Side-chain swaps in a nanobody against a DUF2262 domain protein

The starting design was a nanobody (VHH) of 113 residues that did not sit in any reliably predicted position on its target, a DUF2262 domain-containing protein from Eubacteriales. All structures and binding effects described here came from computation, and none was measured.

Target sequence: MIKFDEELELYTTEIDGVIFTWEEEPPKDAEEQAAEAAANYRERLPEIIAFMLPSLRQMYGEVTAEEAARKIGRPSIDLDAGQVSYCEQRFDDMHIFSFEFSGDDFQELDYLSIDG

Starting nanobody: DVQLVESGGGLVQPGGSLRLSCAASESIKRFIFTAWYRQGPGEQRELVAVILRDLKTKYADSVKGRFTISRDNAKNMVYLLMSNLRPEDTAVYYCNRGSNGPWGQGTQVTVSS

Predicted structure:
């Protein structure tokens, strides 16, 4: 399931709509770690959305939690760096959303940027 | 931390071209994206062009069709080719991998007769 993309020199997989990337060869249990992280991401999504909403509202005006959940798109998660990025967000054609996390269940979130 | 250094700015006439360069201290292929921003006199810094890790590109409406962002992974460089320049493109141009990191000094582009 984890494949190496020779153009990007990255290992990647997708589990339940969550993209994972590794810069170096993943550990032998990486698929299990990714599956657990994907499940944790889904369980934490309401809190992740609440974390993002103030910045989304500052940029885009009236935004509900439901709209944000629909429009942020698939996350791309770098477990080694502790970073989540949204390159497929549908609020506009220009920006990329990202934040940092620590821990294995997204309890600590920080450094949200709406950038590109 | 990764350092990004801008260069290639200068004075050009309207309709002219410039290529800006962004040199990285580490491998740029691993960045989720690299972007060019600009800040005109008395203006807020604005996003101009983005190149994603998978080489997809995005552009502000004001520069579409005139500017091209590209990446050379072997040289750890990101470029902004600016064509058909207009006076309103006058600004300090910055490259960065997000608004969270430190900003460099930028490179001045001045489009004037």
């Amino acid at each position: 399931m984890i494949k190496f993309d020779e153009e990007l020199e990255l290992y990647t997989t997708e589990i339940d709509g969550v993209i994972f990337t590794w810069e170096e060869e993943p550990p032998k249990d990486a698929e299990e770690q990714a599956a657990e992280a994907a499940a944790n991401y889904r369980e934490r999504l309401p809190e992740i959305i609440a974390f993002m909403l103030p910045s989304l509202r500052q940029m885009y005006g009236e935004v509900t939690a439901e709209e944000a959940a629909r429009k942020i798109g698939r996350p791309s998660i770098d477990l080694d760096a502790g970073q989540v990025s949204y390159c497929e967000q549908r609020f506009d054609d220009m920006h990329i959303f990202s934040f940092e996390f620590s821990g294995d269940d997204f309890q600590e979130l920080d450094y949200l940027s709406i950038d590109g | 931390d990764v350092q990004l250094v801008e260069s290639g700015g200068g004075l050009v006439q309207p309709g002219g071209s410039l290529r800006l360069s962004c040199a990285a201290s580490e491998s740029i292929k691993r960045f989720i994206f690299t972007a060019w921003y600009r800040q005109g006199p008395g203006e807020q810094r604005e996003l101009v062009a983005v190149i994603l890790r998978d080489l997809k590109t995005k552009y502000a409406d004001s520069v579409k069709g005139r500017f091209t962002i590209s990446r050379d992974n072997a040289k750890n460089m990101v470029y902004l080719l600016m064509s058909n320049l207009r006076p309103e493109d006058t600004a300090v141009y910055y490259c960065n991998r997000g608004s969270n990191g430190p900003w460099g000094q930028g490179t001045q582009v001045t489009v004037s007769s």

Residues are numbered sequentially along each chain, without an antibody numbering scheme. Each candidate was made from the best design so far, the parent, and compared with it. All swaps were in the nanobody.

The first candidate had methionine in place of Phe33 in CDR1 and tyrosine in place of Asn100 in CDR3. With the parent unplaced, neither old residue had known contacts. Predicted affinity was lower. The binding position remained uncertain, leaving no structural explanation.

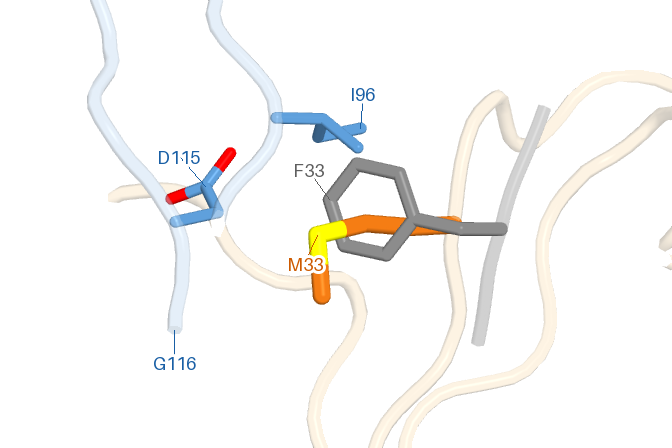
Methionine in place of Phe33 with target Ile96, Asp115 and Gly116, showing the old side chain in gray, the new in orange and target residues in blue. Throughout, dashed lines are the polar contacts of just the one model drawn; the description keeps to bonds found in a majority of the models.

Next came tyrosine in place of Ile32, another CDR1 residue without assigned partners. Predicted affinity decreased. The larger aromatic side chain brought no dependable pose in which to examine its fit.

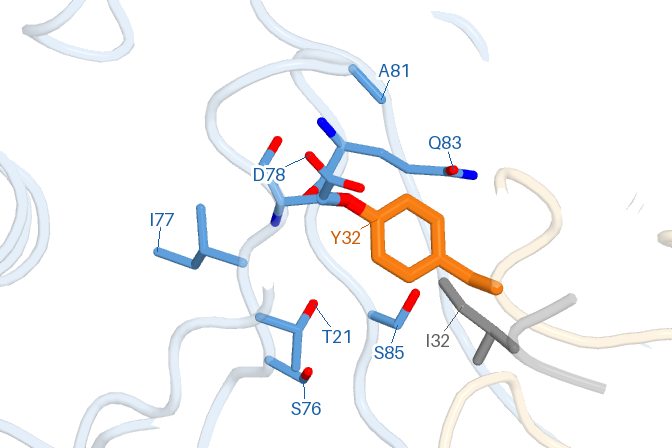
Tyrosine in place of Ile32, with target residues including Ser76, Asp78, Gln83 and Ser85.

Arginine in place of Ile32 was then combined with tyrosine in place of Phe33, adding a charge and a hydroxyl where contacts were still undefined. The pair gave lower predicted affinity. The complex stayed unresolved, and the two effects could not be separated.

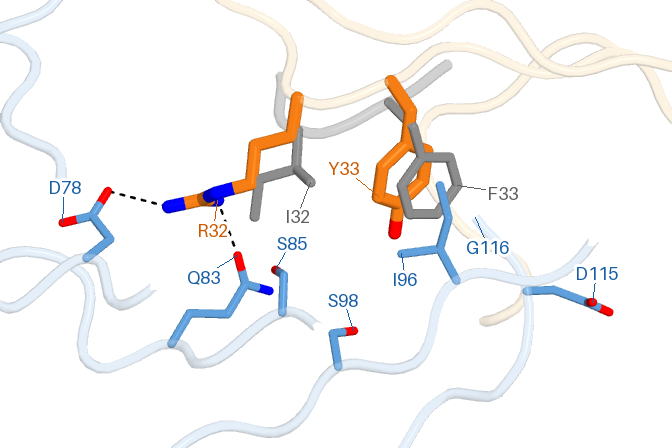
Arginine in place of Ile32 and tyrosine in place of Phe33, with target residues including Asp78, Gln83, Ile96 and Asp115.

Isoleucine in place of Phe33, made alone, exchanged a flat ring of unknown surroundings for a branched hydrocarbon. Predicted affinity was lower here too. No trustworthy contacts emerged, but the result suggested that hydrophobicity alone was not enough at this position.

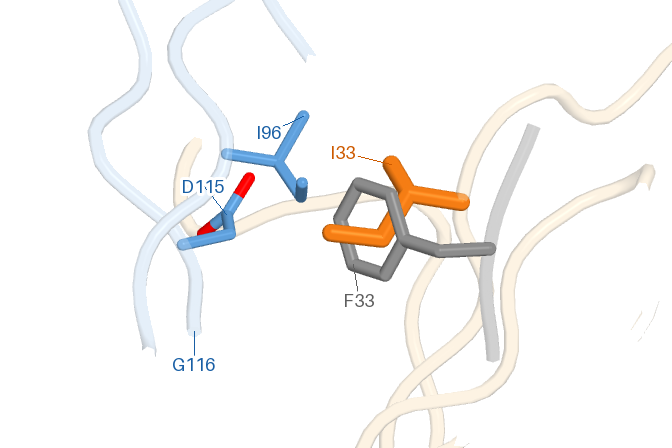
Isoleucine in place of Phe33, with target Ile96, Asp115 and Gly116.

Another candidate carried leucine in place of Ala35 in CDR1 and glutamine in place of Tyr59 in CDR2, neither of which had an established partner. Predicted affinity decreased, and without a credible pose the cause stayed open.

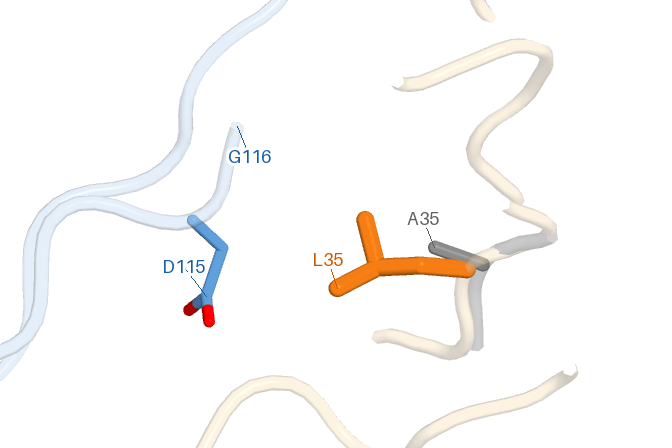
Leucine in place of Ala35, with target Asp115 and Gly116.

Threonine in place of Phe33 and arginine in place of CDR2's Leu55 made two hydrophobic positions polar, both still without mapped contacts. The result was lower predicted affinity. Once more the nanobody could not be placed, and neither swap could be singled out.

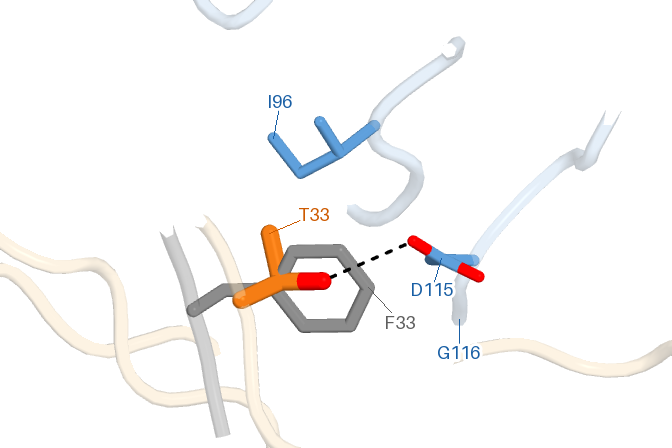
Threonine in place of Phe33, with target Ile96, Asp115 and Gly116.

Tyrosine in place of Leu55 put a ring at one of those unmapped positions. Predicted affinity was essentially unchanged, so the parent stayed. The tyrosine did rest against target Leu8, a reasonable hydrophobic pairing that brought no evident advantage.

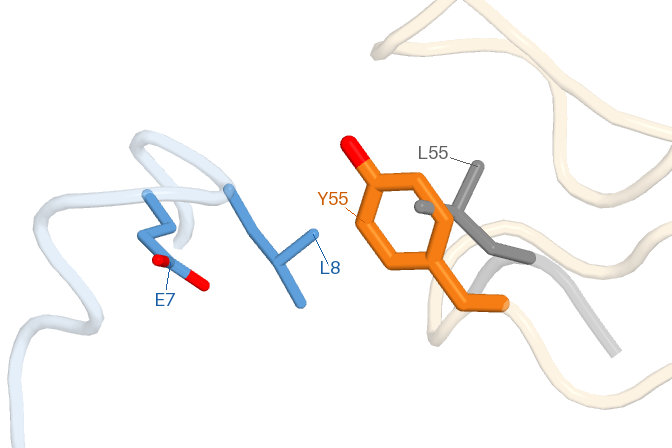
Tyrosine in place of Leu55, with target Glu7 and Leu8.

Elsewhere in CDR2, tryptophan in place of Leu52 added bulk to a residue with no identified neighbors on the target. Predicted affinity decreased. The ring may have been too large, though no reliable pose was available to check this.

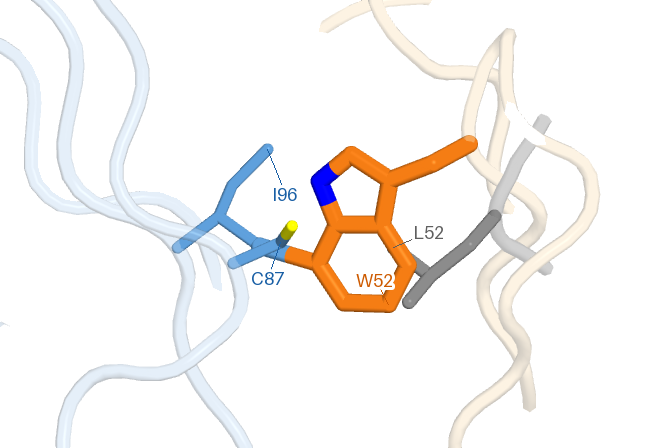
Tryptophan in place of Leu52, with target Cys87 and Ile96.

Tyrosine in place of Arg53 in CDR2 was paired with arginine in place of Asn100, again with no contacts known for the old residues. Predicted affinity increased, and this candidate became the parent. Tyr53 lay against target Leu10 and Thr21, while Arg100 formed a salt bridge with target Glu100 and leaned on target Tyr111. A ring covering nonpolar strand surface and a positive charge meeting an acid were both plausible contributors, but neither was tested alone.

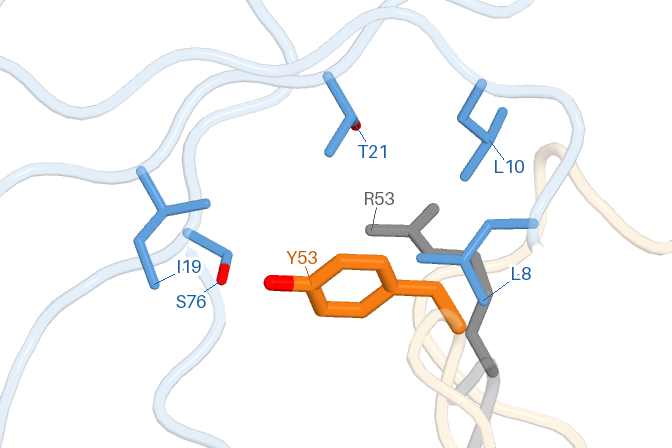
Tyrosine in place of Arg53, with target Leu8, Leu10, Ile19, Thr21 and Ser76.

The next candidate had tyrosine in place of Lys58 in CDR2 and lysine in place of Gly98 in CDR3. Lys58 had hydrogen-bonded to the backbone of target Cys87 and lain against Met94, while Gly98 only grazed target Asp115. Predicted affinity was far lower. The nanobody no longer had a dependable position. Losing the lysine's hydrogen bond or forcing a side chain into the glycine's space could each have contributed.

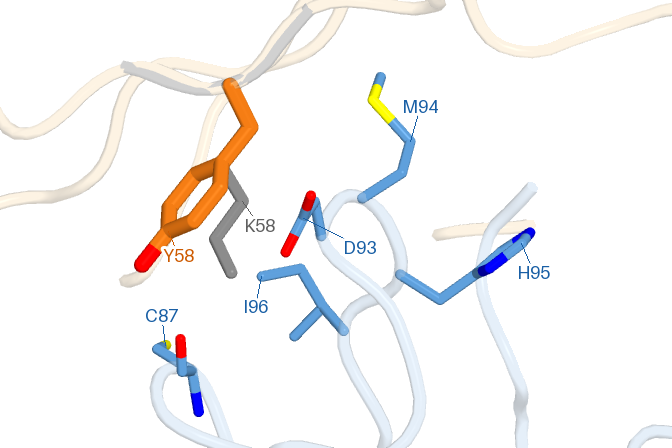
Tyrosine in place of Lys58, overlaid with target residues including Cys87, Asp93 and Met94.

Two CDR2 swaps followed, isoleucine in place of Val50 and threonine in place of Asp54. The valine had only just reached target Met94 and Ile96, and the aspartate had brushed target Leu8. Predicted affinity increased greatly, making this the new parent. Ile50 packed against Ile96, while Thr54 still only brushed Leu8. The nanobody's Ile32 gained contact with target Gln83, and its Tyr53 now packed against and hydrogen-bonded to target Ser76, although Lys58 lost its bond to target Cys87. Isoleucine's extra carbon may have filled a gap, and removing a negative charge may have suited this acidic target. The credit belonged to the pair.

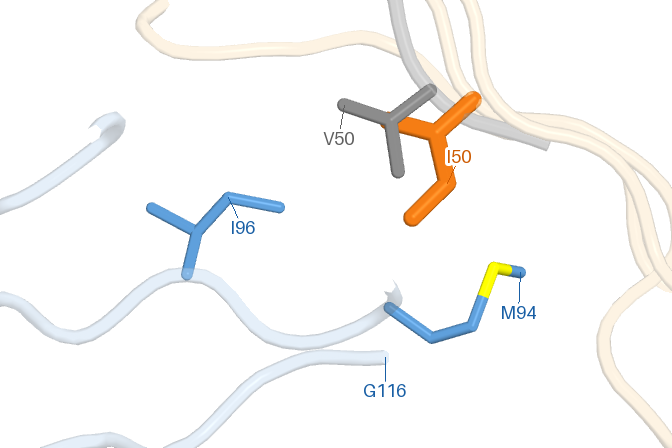
Isoleucine in place of Val50, with target Met94, Ile96 and Gly116.

Arginine in place of Ser99 altered a CDR3 residue that had hydrogen-bonded to target Asp115 through both backbone and side chain. Predicted affinity was higher, and the swap was carried forward. Arg99 kept the backbone bond and reached the backbone of target Gly116, the end of the chain shown. The nanobody's Phe33 and Ile50 also came to lie against Gly116, and framework Tyr37 hydrogen-bonded to its backbone. The longer, positive side chain probably helped settle this acidic end of the target against the nanobody.

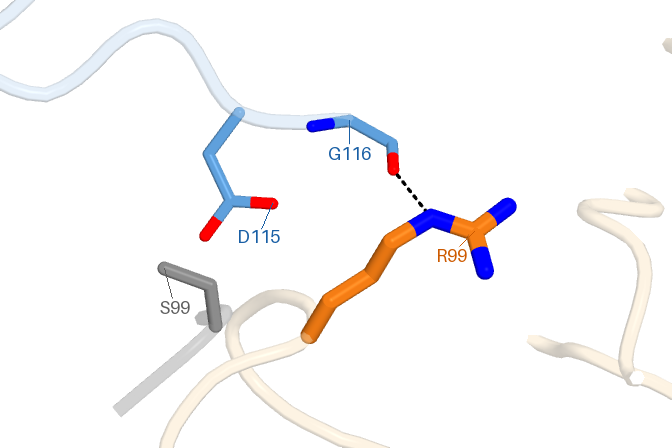
Arginine in place of Ser99, overlaid with target Asp115 and Gly116.

Glutamine in place of Phe33 came together with valine in place of Ile50. Both old residues had packed against target Ile96 and Gly116, with the phenylalanine also touching Asp115 and the isoleucine Met94. Predicted affinity decreased sharply. No convincing pose survived, probably because a shared hydrophobic patch had been thinned from two sides. The earlier results with Phe33 and Val50 fitted that reading, without showing which swap cost more.

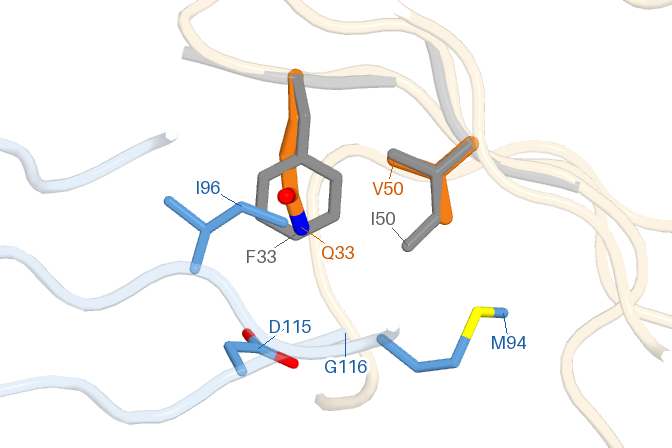
Glutamine in place of Phe33 and valine in place of Ile50, overlaid with target Met94, Ile96, Asp115 and Gly116.

Valine in place of Ile32 was then combined with serine in place of Arg99. Ile32 had lain across target Gln83 and Ser85, and Arg99 had bonded to target Asp115 and Gly116. This candidate's predicted affinity was lower. Val32 touched only Ser85, and Ser99 bonded only to Asp115. The nanobody's Phe33 and Tyr37 lost hold of Gly116, and Ile50 lost target Met94. Much of the arginine's earlier effect was thus reversed, which could explain the result whether or not the shorter valine also mattered.

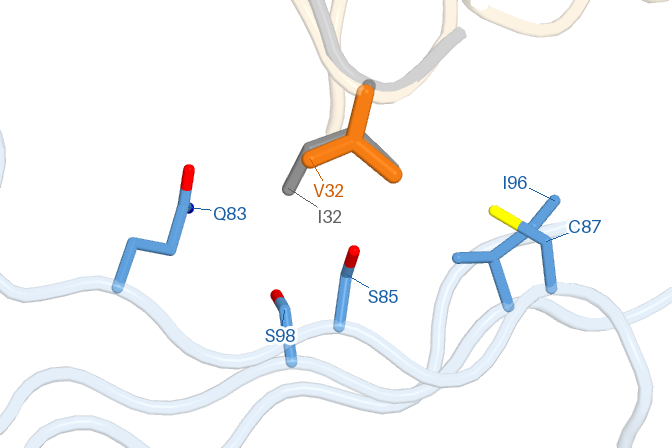
Valine in place of Ile32, with target Gln83, Ser85, Cys87, Ile96 and Ser98.

Serine in place of Arg30 removed a CDR1 side chain that had formed salt bridges with target Glu23 and Asp78. Predicted affinity stayed about the same, and the parent was kept. Ser30 hydrogen-bonded to Glu23 and lay against it, while the nanobody's Lys29 gained a bond to that residue's backbone. These may have compensated, or the salt bridges may have been worth little against competition from water.

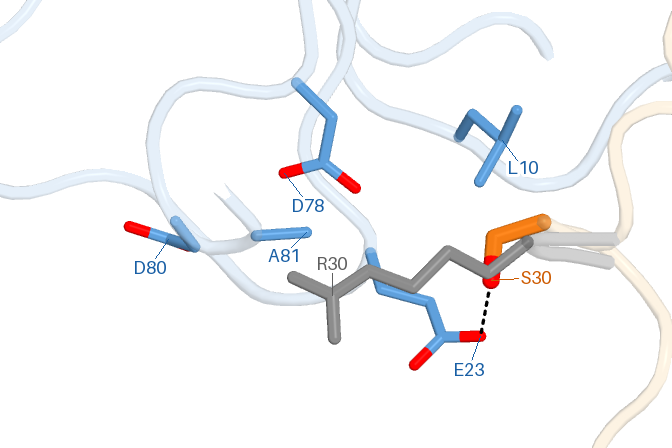
Serine in place of Arg30, with target residues including Glu23, Asp78 and Asp80.

Leucine in place of Tyr53 was paired with aspartate in place of Gly98. The tyrosine had covered target Leu10, Thr21, Ser76 and Cys87 and hydrogen-bonded to Ser76, whereas the glycine was in marginal contact with target Asp115. Predicted affinity was much lower. The binding position became uncertain again. Leucine lacked the ring and hydroxyl, and aspartate could have been repelled by Asp115. Since the earlier candidate with lysine at 98 had also lost its pose, simple lack of room was another possibility, though neither swap at 98 was made alone.

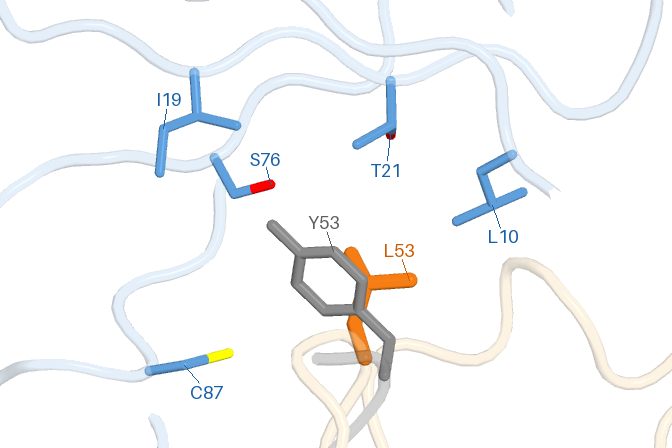
Leucine in place of Tyr53, with target Leu10, Ile19, Thr21, Ser76 and Cys87.

The best design overall was the one that introduced Arg99, retaining Ile50, Tyr53, Thr54 and Arg100 from its parents. Its predicted affinity was far higher than the start's, and its modelled interface was well defined, spanning target strands and adjoining loops.

Final nanobody: DVQLVESGGGLVQPGGSLRLSCAASESIKRFIFTAWYRQGPGEQRELVAIILYTLKTKYADSVKGRFTISRDNAKNMVYLLMSNLRPEDTAVYYCNRGRRGPWGQGTQVTVSS

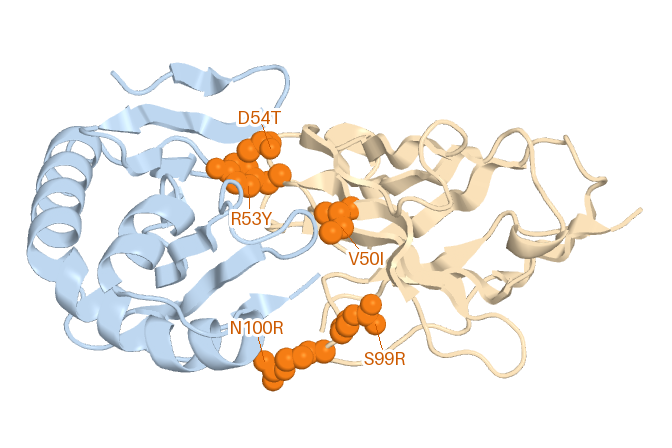
The whole final complex, with the target pale blue, the nanobody pale orange and side chains that differ from the start as orange spheres.

The predictions favored a binder with a hydrophobic center around target Ile96, supplied by the nanobody's Phe33, Ile50 and Leu52, with framework Leu47 extending it over target Met94 and Gly116. Beside it they favored a ring with a hydroxyl at 53, spanning target Leu10, Thr21, Ser76 and Cys87, and isoleucine at 32 across target Gln83 and Ser85. At the target's chain end, they preferred a long, positive hydrogen-bond donor at 99, supported by the nanobody's Tyr37.

The edges looked more forgiving, with serine tolerated at 30 and tyrosine at 55. Thr54 and Arg100 arrived with gains but had no substantial contacts in the final model, so their value remained uncertain. The predictions argued against replacing Phe33 or Ile32 with the alternatives tried and against tryptophan at 52. On the evidence of paired swaps only, they also discouraged shrinking Ile50 or Tyr53, replacing Lys58 with tyrosine, and putting a charged side chain at Gly98.